# Redesigning a nanobody against a thiamine biosynthesis protein

The target, a thiamine biosynthesis protein from Bacteroidota (possibly one domain of it): MITVNVNNQNHFFSQPVGLLELLEHLDVENSGIAVAINNQVISKTLWSETVLENGSQVLIIQAAQGG

The starting nanobody: QVQLVETGGGLVQPGGSLRLSCTASGFTLRDAHSRWVRQAPGKGLEWLSGIGSKTGIETYADSVKGRFTISRDNAKNTLYLQMNSLQPDDTAVYFCAAAVTDRGLGSPSKRKTRYWGQGTQVTVSS

Structure prediction before any mutation:
Amino acid sequence: MITVNVNNQNHFFSQPVGLLELLEHLDVENSGIAVAINNQVISKTLWSETVLENGSQVLIIQAAQGG
Amino acid sequence: QVQLVETGGGLVQPGGSLRLSCTASGFTLRDAHSRWVRQAPGKGLEWLSGIGSKTGIETYADSVKGRFTISRDNAKNTLYLQMNSLQPDDTAVYFCAAAVTDRGLGSPSKRKTRYWGQGTQVTVSS
């Protein structure tokens, strides 16, 4: 079981989880957001290969709210 | 046509256990991201736990980690929440929810449809 902090709230996963699956669990739309892990913004092209480690600090940031 | 039906709620003493069931019809639960959410009296919705569609990866909120266990029985198309060490603060209406993404392999267009049950009351009181 691993602990991932998302926007200052802990989430506990039964096994290591990829970034895309994290977003699915949180019901977060992939468009219009940015993601930082441990204070490093992760390029969207890298999301599919990014795996979260125990203790990862994830910040999900709403991008501009353009209509 | 699509339905989620929660059962198993009721009155239980502090320290007790209860297992909620959520039976899906009209779609295959293994193909959905499924979750449990609750609403205590006078409060907003609180997400509790989820289970990944194909991966089966379980996730838990801090408030229920170690006490609640999510599981899925694909043969019965049923999602479960085993709740142990219940406390009065766990009193709430518990909802089953699922999200189904309707698209082909590699589709540029994703459409997510969200389904909710009507909820089941859990009351923890001595």
């Amino acid at each position: 079981m691993i602990t991932v902090n998302v926007n200052n709230q802990n989430h506990f996963f039964s096994q290591p989880v990829g970034l895309l699956e994290l977003l699915e669990h949180l019901d977060v739309e992939n468009s219009g957001i940015a993601v930082a892990i441990n204070n490093q913004v992760i390029s969207k092209t890298l999301w599919s290969e990014t795996v979260l480690e125990n203790g990862s600090q994830v910040l999900i940031i709403q991008a501009a709210q353009g209509g | 046509q699509v339905q989620l039906v929660e059962t198993g709620g009721g009155l239980v003493q502090p320290g007790g256990s209860l297992r909620l069931s959520c039976t899906a019809s009209g779609f295959t639960l293994r193909d959905a991201h499924s979750r449990w959410v609750r609403q205590a009296p006078g409060k907003g919705l609180e997400w509790l736990s989820g289970i990944g569609s194909k991966t089966g990866i379980e996730t838990y909120a801090d408030s229920v980690k170690g006490r609640f266990t999510i599981s899925r029985d694909n043969a019965k198309n049923t999602l479960y929440l085993q709740m142990n060490s219940l406390q009065p603060d766990d009193t709430a209406v518990y909802f089953c929810a699922a999200a189904v993404t309707d698209r082909g392999l590699g589709s540029p267009s994703k459409r997510k449809t969200r389904y909710w049950g009507q909820g089941t009351q859990v009351t923890v009181s001595s």

The site ran from a target strand (His11 to Phe13), through a loop and a helix bearing Glu21, Glu24 and His25, to an acidic loop around Asp27. The nanobody's CDR2 and nearby framework lay along the strand, while CDR1 and CDR3 faced the helix and acidic loop.

Residues are numbered sequentially along each chain, not by an antibody convention. Every structure and outcome here was computed, not measured in an experiment. Each candidate was built on the incumbent, the best design so far, and compared with it.

## Aspartate in place of Ile57

Ile57 in CDR2 rested against the target's Phe13, Gln15 and Val17. Aspartate here was expected to hurt, and the starting design stayed. No reliable binding geometry emerged, plausibly because a short, charged side chain suits this largely nonpolar patch poorly.

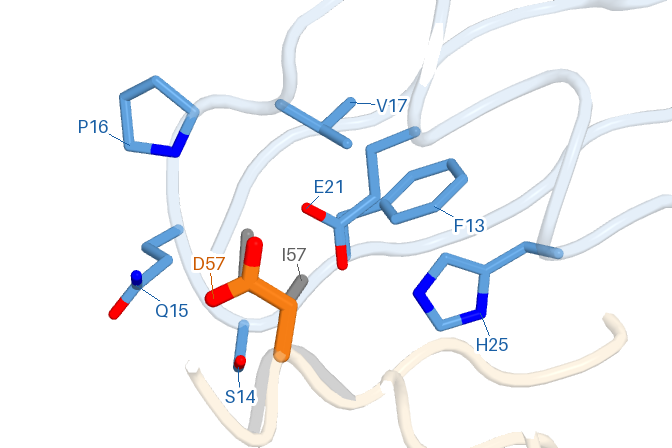
Aspartate (orange) in place of Ile57 (gray), overlaid on the earlier pose, with target residues including Phe13 and Val17 in blue. Dashes in these pictures mark polar contacts in a single prediction; the discussion ignores those that don't recur across predictions.

## Arginine in place of His33

His33 in CDR1 lay against the target's Glu24 and His25. The calculation disfavored arginine, and it was dropped. The complex could not be placed with confidence; despite the acids nearby, arginine may have been too long for this spot.

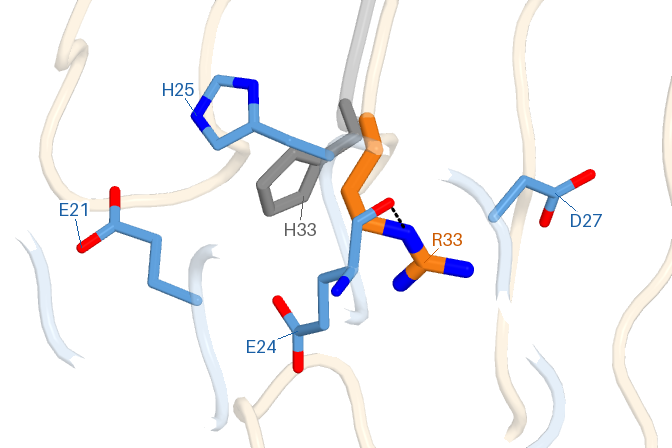
Arginine in place of His33, with target Glu24 and His25.

## Alanine in place of Thr59

Thr59 in CDR2 touched the target's Phe13 and His25 and hydrogen-bonded to its Phe12 backbone. Alanine was strongly favored, and this candidate became the incumbent. The hydrogen bond disappeared, but both ring contacts survived, and the binder's Ile57 reached target Glu21. A smaller side chain probably let the surfaces settle together more comfortably.

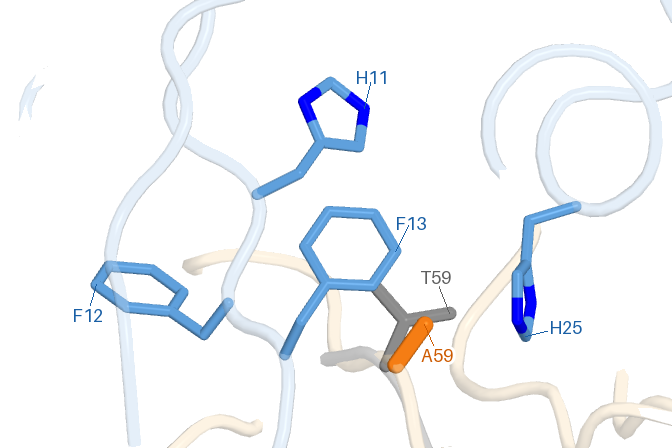
Alanine in place of Thr59, with target Phe12, Phe13 and His25.

## Arginine in place of Glu58

Glu58 in CDR2 touched the target's Ser14 and hydrogen-bonded to it through the main chain. Reversing the charge made little predicted difference, so glutamate stayed. Arginine kept the same contacts, which suggests that the backbone did the work here.

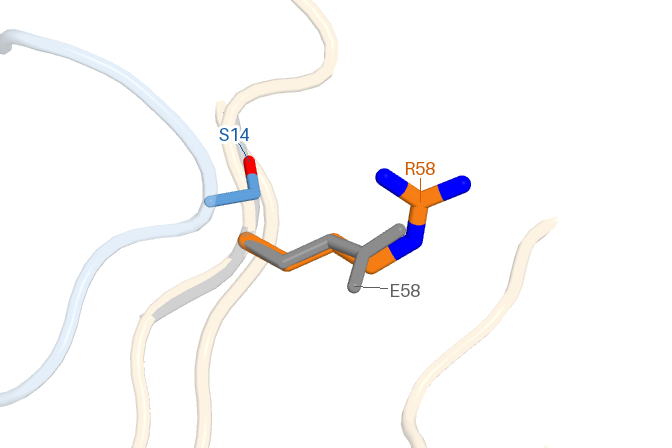
Arginine in place of Glu58, with target Ser14.

## Tyrosine, asparagine, histidine and glycine in place of Arg35, Thr55, Ile57 and Arg114

Arg35 in CDR1 grazed target His25 and Asp27. In CDR2, Thr55 hydrogen-bonded to target Glu21 and Ile57 covered the Phe13 patch, while Arg114 in CDR3 formed salt bridges with target Asp27 and Glu29. Together, the replacements were expected to hurt badly, and none was kept. No dependable pose was found. Losing the salt bridges and the isoleucine's packing may have mattered, but no single replacement could be blamed.

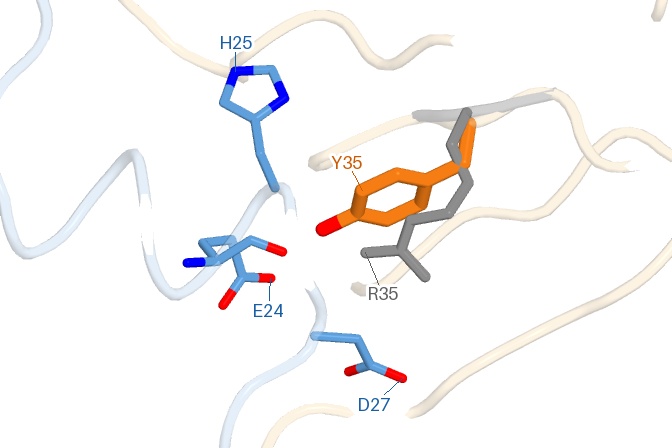
Tyrosine in place of Arg35, overlaid on the earlier pose, with target Glu24, His25 and Asp27.

## Asparagine in place of Arg35

This candidate changed only Arg35, with its light contacts to target His25 and Asp27. Asparagine was disfavored, leaving the incumbent in place. It grazed only His25, and the binder also lost Lys112's salt bridge to Asp27 and Glu58's packing against Ser14. A positive charge near the acidic loop may be useful even without close contact.

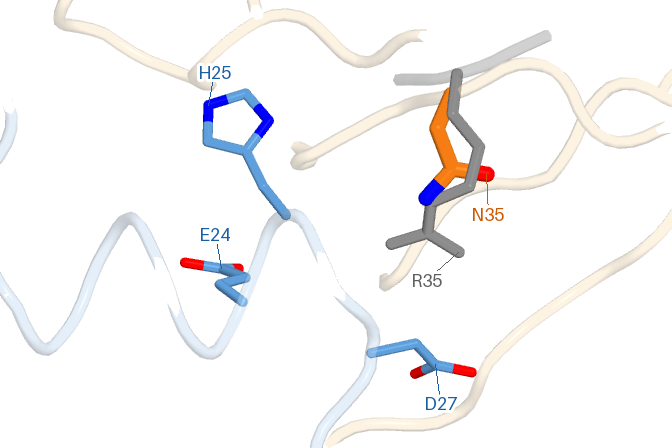
Asparagine in place of Arg35, with target His25 and Asp27.

## Leucine in place of His33

In the incumbent, His33 leaned on target Glu24 and His25 and hydrogen-bonded to the latter. Leucine was expected to help and was carried forward. It preserved the packing without the hydrogen bond, although the binder's Lys112 lost its salt bridge to Asp27. Taken with the arginine result, this suggests that a medium-sized nonpolar group fits the helix surface well.

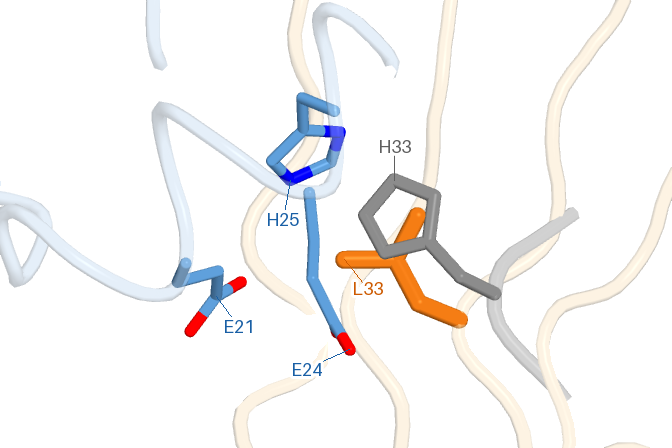
Leucine in place of His33, with target Glu24 and His25.

## Alanine, isoleucine, tyrosine and arginine in place of Ser53, Val100, Arg103 and Lys112

Ser53 in CDR2 had no consistent contact with the target, nor did Val100 or Arg103 in CDR3. Lys112, also in CDR3, formed a salt bridge with target Glu24. The calculation favored the combination, and all four replacements entered the incumbent.

Arg112 lay against Glu24 and paired with target Asp27, while Tyr103 brushed target Leu20 and Glu24. Ala53 and Ile100 made no lasting contact. The new contacts offer a likely explanation, though this candidate alone could not divide the credit.

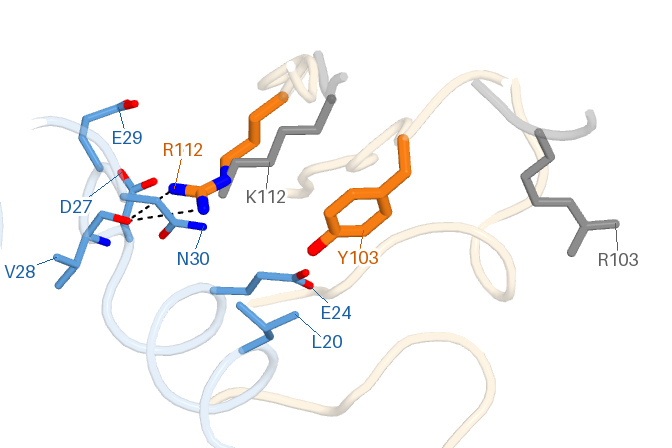
Arginine in place of Lys112 and tyrosine in place of Arg103, with target Leu20, Glu24 and Asp27.

## Tyrosine in place of Ile57

Ile57 now sat among the target's Phe13, Gln15, Val17 and Glu21. Tyrosine was heavily disfavored and discarded. The pose became uncertain, perhaps because the ring was too bulky. With aspartate also disfavored, the patch appeared to select for both shape and nonpolar character.

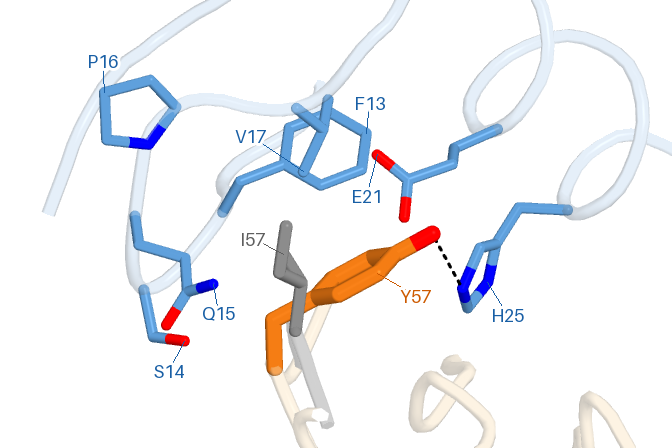
Tyrosine in place of Ile57, with target Phe13, Gln15, Val17 and Glu21.

## Threonine in place of Ala59

Ala59 nestled against target Phe13 and His25. Restoring threonine was expected to hurt considerably, so alanine remained. The hydrogen bond to the target's Phe12 backbone returned, and binder Arg35 gained one to the Glu24 backbone, but framework Trp47 lost contact with target Leu26. Extra hydrogen bonds apparently could not compensate for a poorer fit.

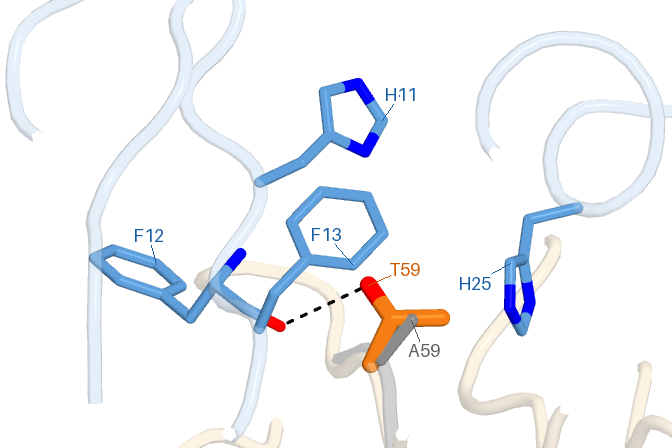
Threonine in place of Ala59, with target Phe12, Phe13 and His25.

## Asparagine in place of Lys110

Lys110 in CDR3 only skimmed the target's Leu20 and Asn30. Asparagine was favored by the calculation and joined the incumbent. It packed against Asn30 and hydrogen-bonded to it, and the backbone of binder Pro108 bonded to Asn30 too. The shorter amide probably met this partner at a better distance, steadying the loop.

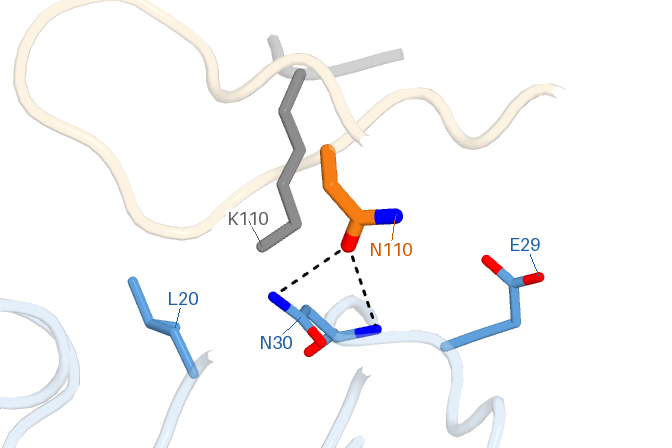
Asparagine in place of Lys110, with target Leu20 and Asn30.

## Isoleucine in place of Pro108

Besides its bond to Asn30, Pro108 in CDR3 touched Lys44 and Trp47 of the target. Isoleucine came out about even in the calculation, and proline was retained. Only the Lys44 contact remained, so the contacts do not explain why the change was tolerated.

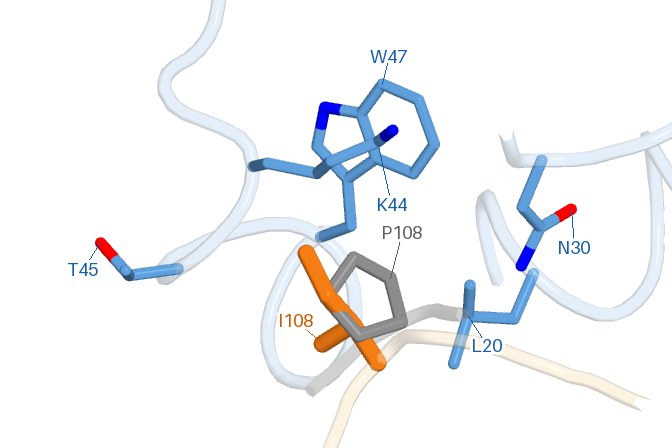
Isoleucine in place of Pro108, with target Asn30, Lys44 and Trp47.

## Leucine in place of Arg112

Arg112 lay along target Glu24, formed a salt bridge with Asp27 and hydrogen-bonded to the Val28 backbone. The calculation strongly disfavored leucine, and the incumbent stood. Leucine scarcely reached Glu24 and could supply neither polar interaction. Elsewhere in CDR3, Thr101 lost its packing against target Glu24, Tyr103 its packing against Leu20, and Arg114 its salt bridge to Glu29. Arg112 thus seemed to anchor much of the loop.

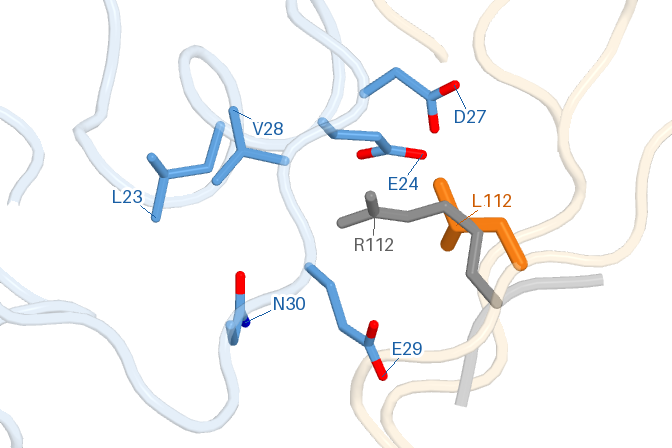
Leucine in place of Arg112, with target Glu24, Asp27 and Val28.

## Lysine in place of Arg112

This replacement kept a positive charge where arginine had engaged target Glu24, Asp27 and Val28. It was expected to hurt and was not adopted. Lysine made only glancing contact with those residues, while binder Tyr103 lost its packing against Leu20 and Pro108 its bond to Asn30. The milder penalty than leucine's suggests that charge counted, but that arginine's reach and broad hydrogen-bonding tip mattered too.

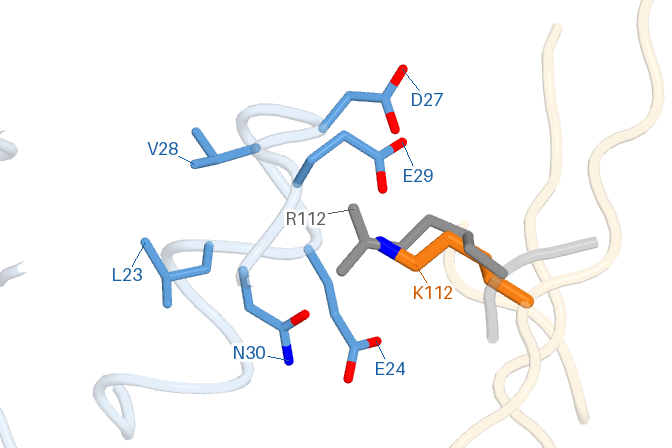
Lysine in place of Arg112, with target Glu24, Asp27 and Val28.

## Asparagine in place of Gly50

Gly50 in CDR2 made faint contact with target His25. Asparagine was sharply disfavored, so glycine stayed. The new side chain hydrogen-bonded to the ring and backbone of His25, and binder Arg35 bonded to the Glu24 backbone. However, framework Trp47 lost its contacts with target His11, His25 and Leu26. The added bulk probably pushed the tryptophan and the target apart.

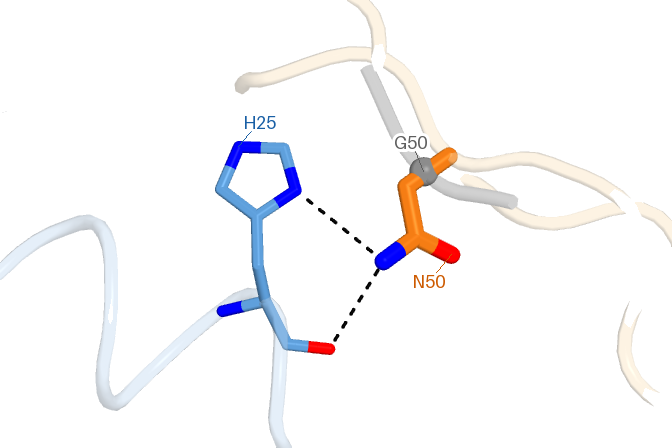
Asparagine in place of Gly50, with target His25.

## Histidine, threonine, asparagine and lysine in place of Leu33, Ala59, Thr101 and Arg112

Leu33 touched target Glu24 and His25, and Ala59 touched Phe13 and His25. In CDR3, Thr101 rested on target Glu24, while Arg112 engaged Glu24, Asp27 and Val28. The set was expected to hurt greatly and was rejected.

Asn101 hydrogen-bonded to Glu24 and Thr59 to the Phe12 backbone, and His33 kept its packing, but Lys112 touched only Glu24. The binder's Trp47, Tyr103 and Pro108 also lost contacts. Thr59 and Lys112 had each been disfavored alone and could account for the result, leaving the effect of Asn101 unknown.

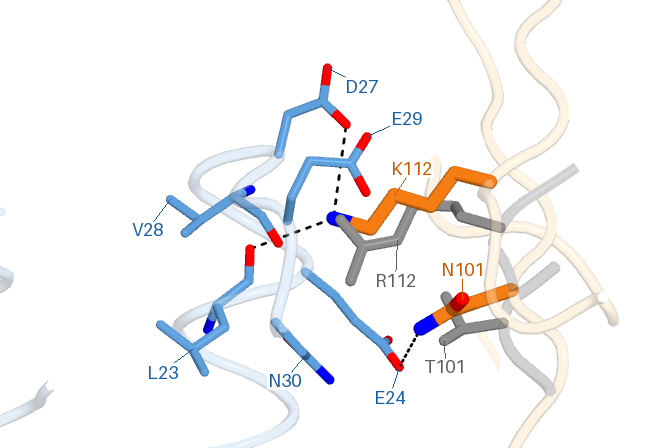
Lysine in place of Arg112 and asparagine in place of Thr101, with target Glu24, Asp27 and Val28.

## Glutamine in place of Glu58

Glu58 still touched target Ser14 and bonded to it through the backbone. Removing the charge was computed to be roughly neutral, and the incumbent was unchanged. Glutamine lost the packing but kept the hydrogen bonds, again pointing to a main-chain role.

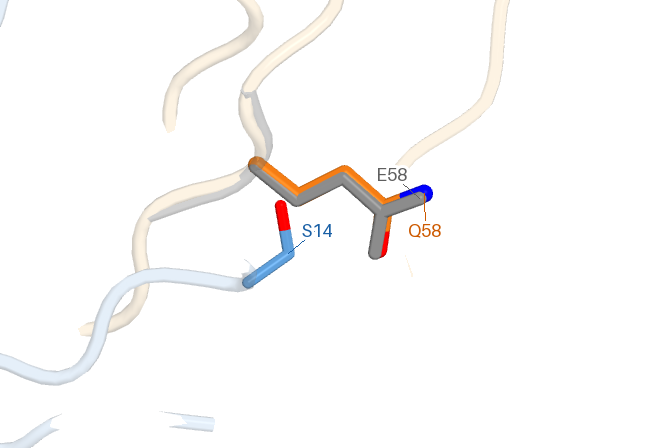
Glutamine in place of Glu58, with target Ser14.

## The resulting design

The best design was the candidate that introduced Asn110, which also carried Leu33, Ala53, Ala59, Ile100, Tyr103 and Arg112. It was strongly favored over the start, and its interface was predicted with confidence.

Its sequence: QVQLVETGGGLVQPGGSLRLSCTASGFTLRDALSRWVRQAPGKGLEWLSGIGAKTGIEAYADSVKGRFTISRDNAKNTLYLQMNSLQPDDTAVYFCAAAITDYGLGSPSNRRTRYWGQGTQVTVSS

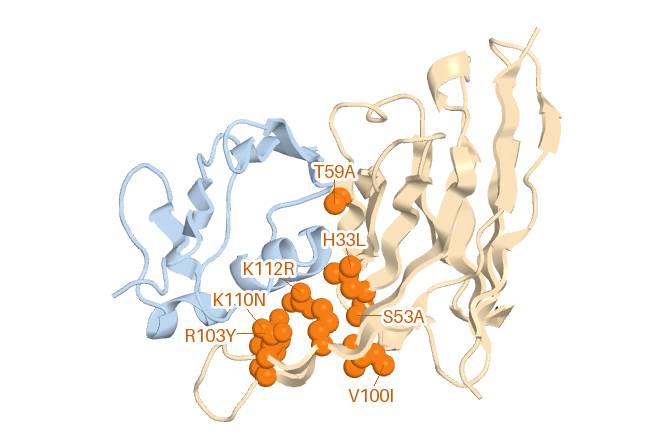
The final complex, with the target pale blue, the binder pale orange and side chains that differ from the start as orange spheres.

## What this target wants from a binder

Along the target's strand, the predictions favored backbone pairing and a close fit. Binder residues 58 and 60 paired with target Ser14 and Phe12, and the charge at 58 mattered little. Isoleucine suited position 57, against target Phe13 and Val17. Beside target His25, the preference was for leucine at 33 and very small residues at 50 and 59, which probably let framework Trp47 sit against the target.

Around the acidic loop, the predictions favored arginine, most clearly at binder position 112 and also at 35. Arg114 added salt bridges to target Asp27 and Glu29, though it was never changed alone. Asparagine at 110 suited target Asn30. The binder's Thr55, Thr101 and Tyr103 contacted the helix, but their individual value was not isolated.

The predictions argued against aspartate or a large ring at 57, arginine at 33, and giving up arginine at 112, even for lysine. They also disfavored larger polar side chains at 50 and 59, where added hydrogen bonds came at the cost of neighboring packing.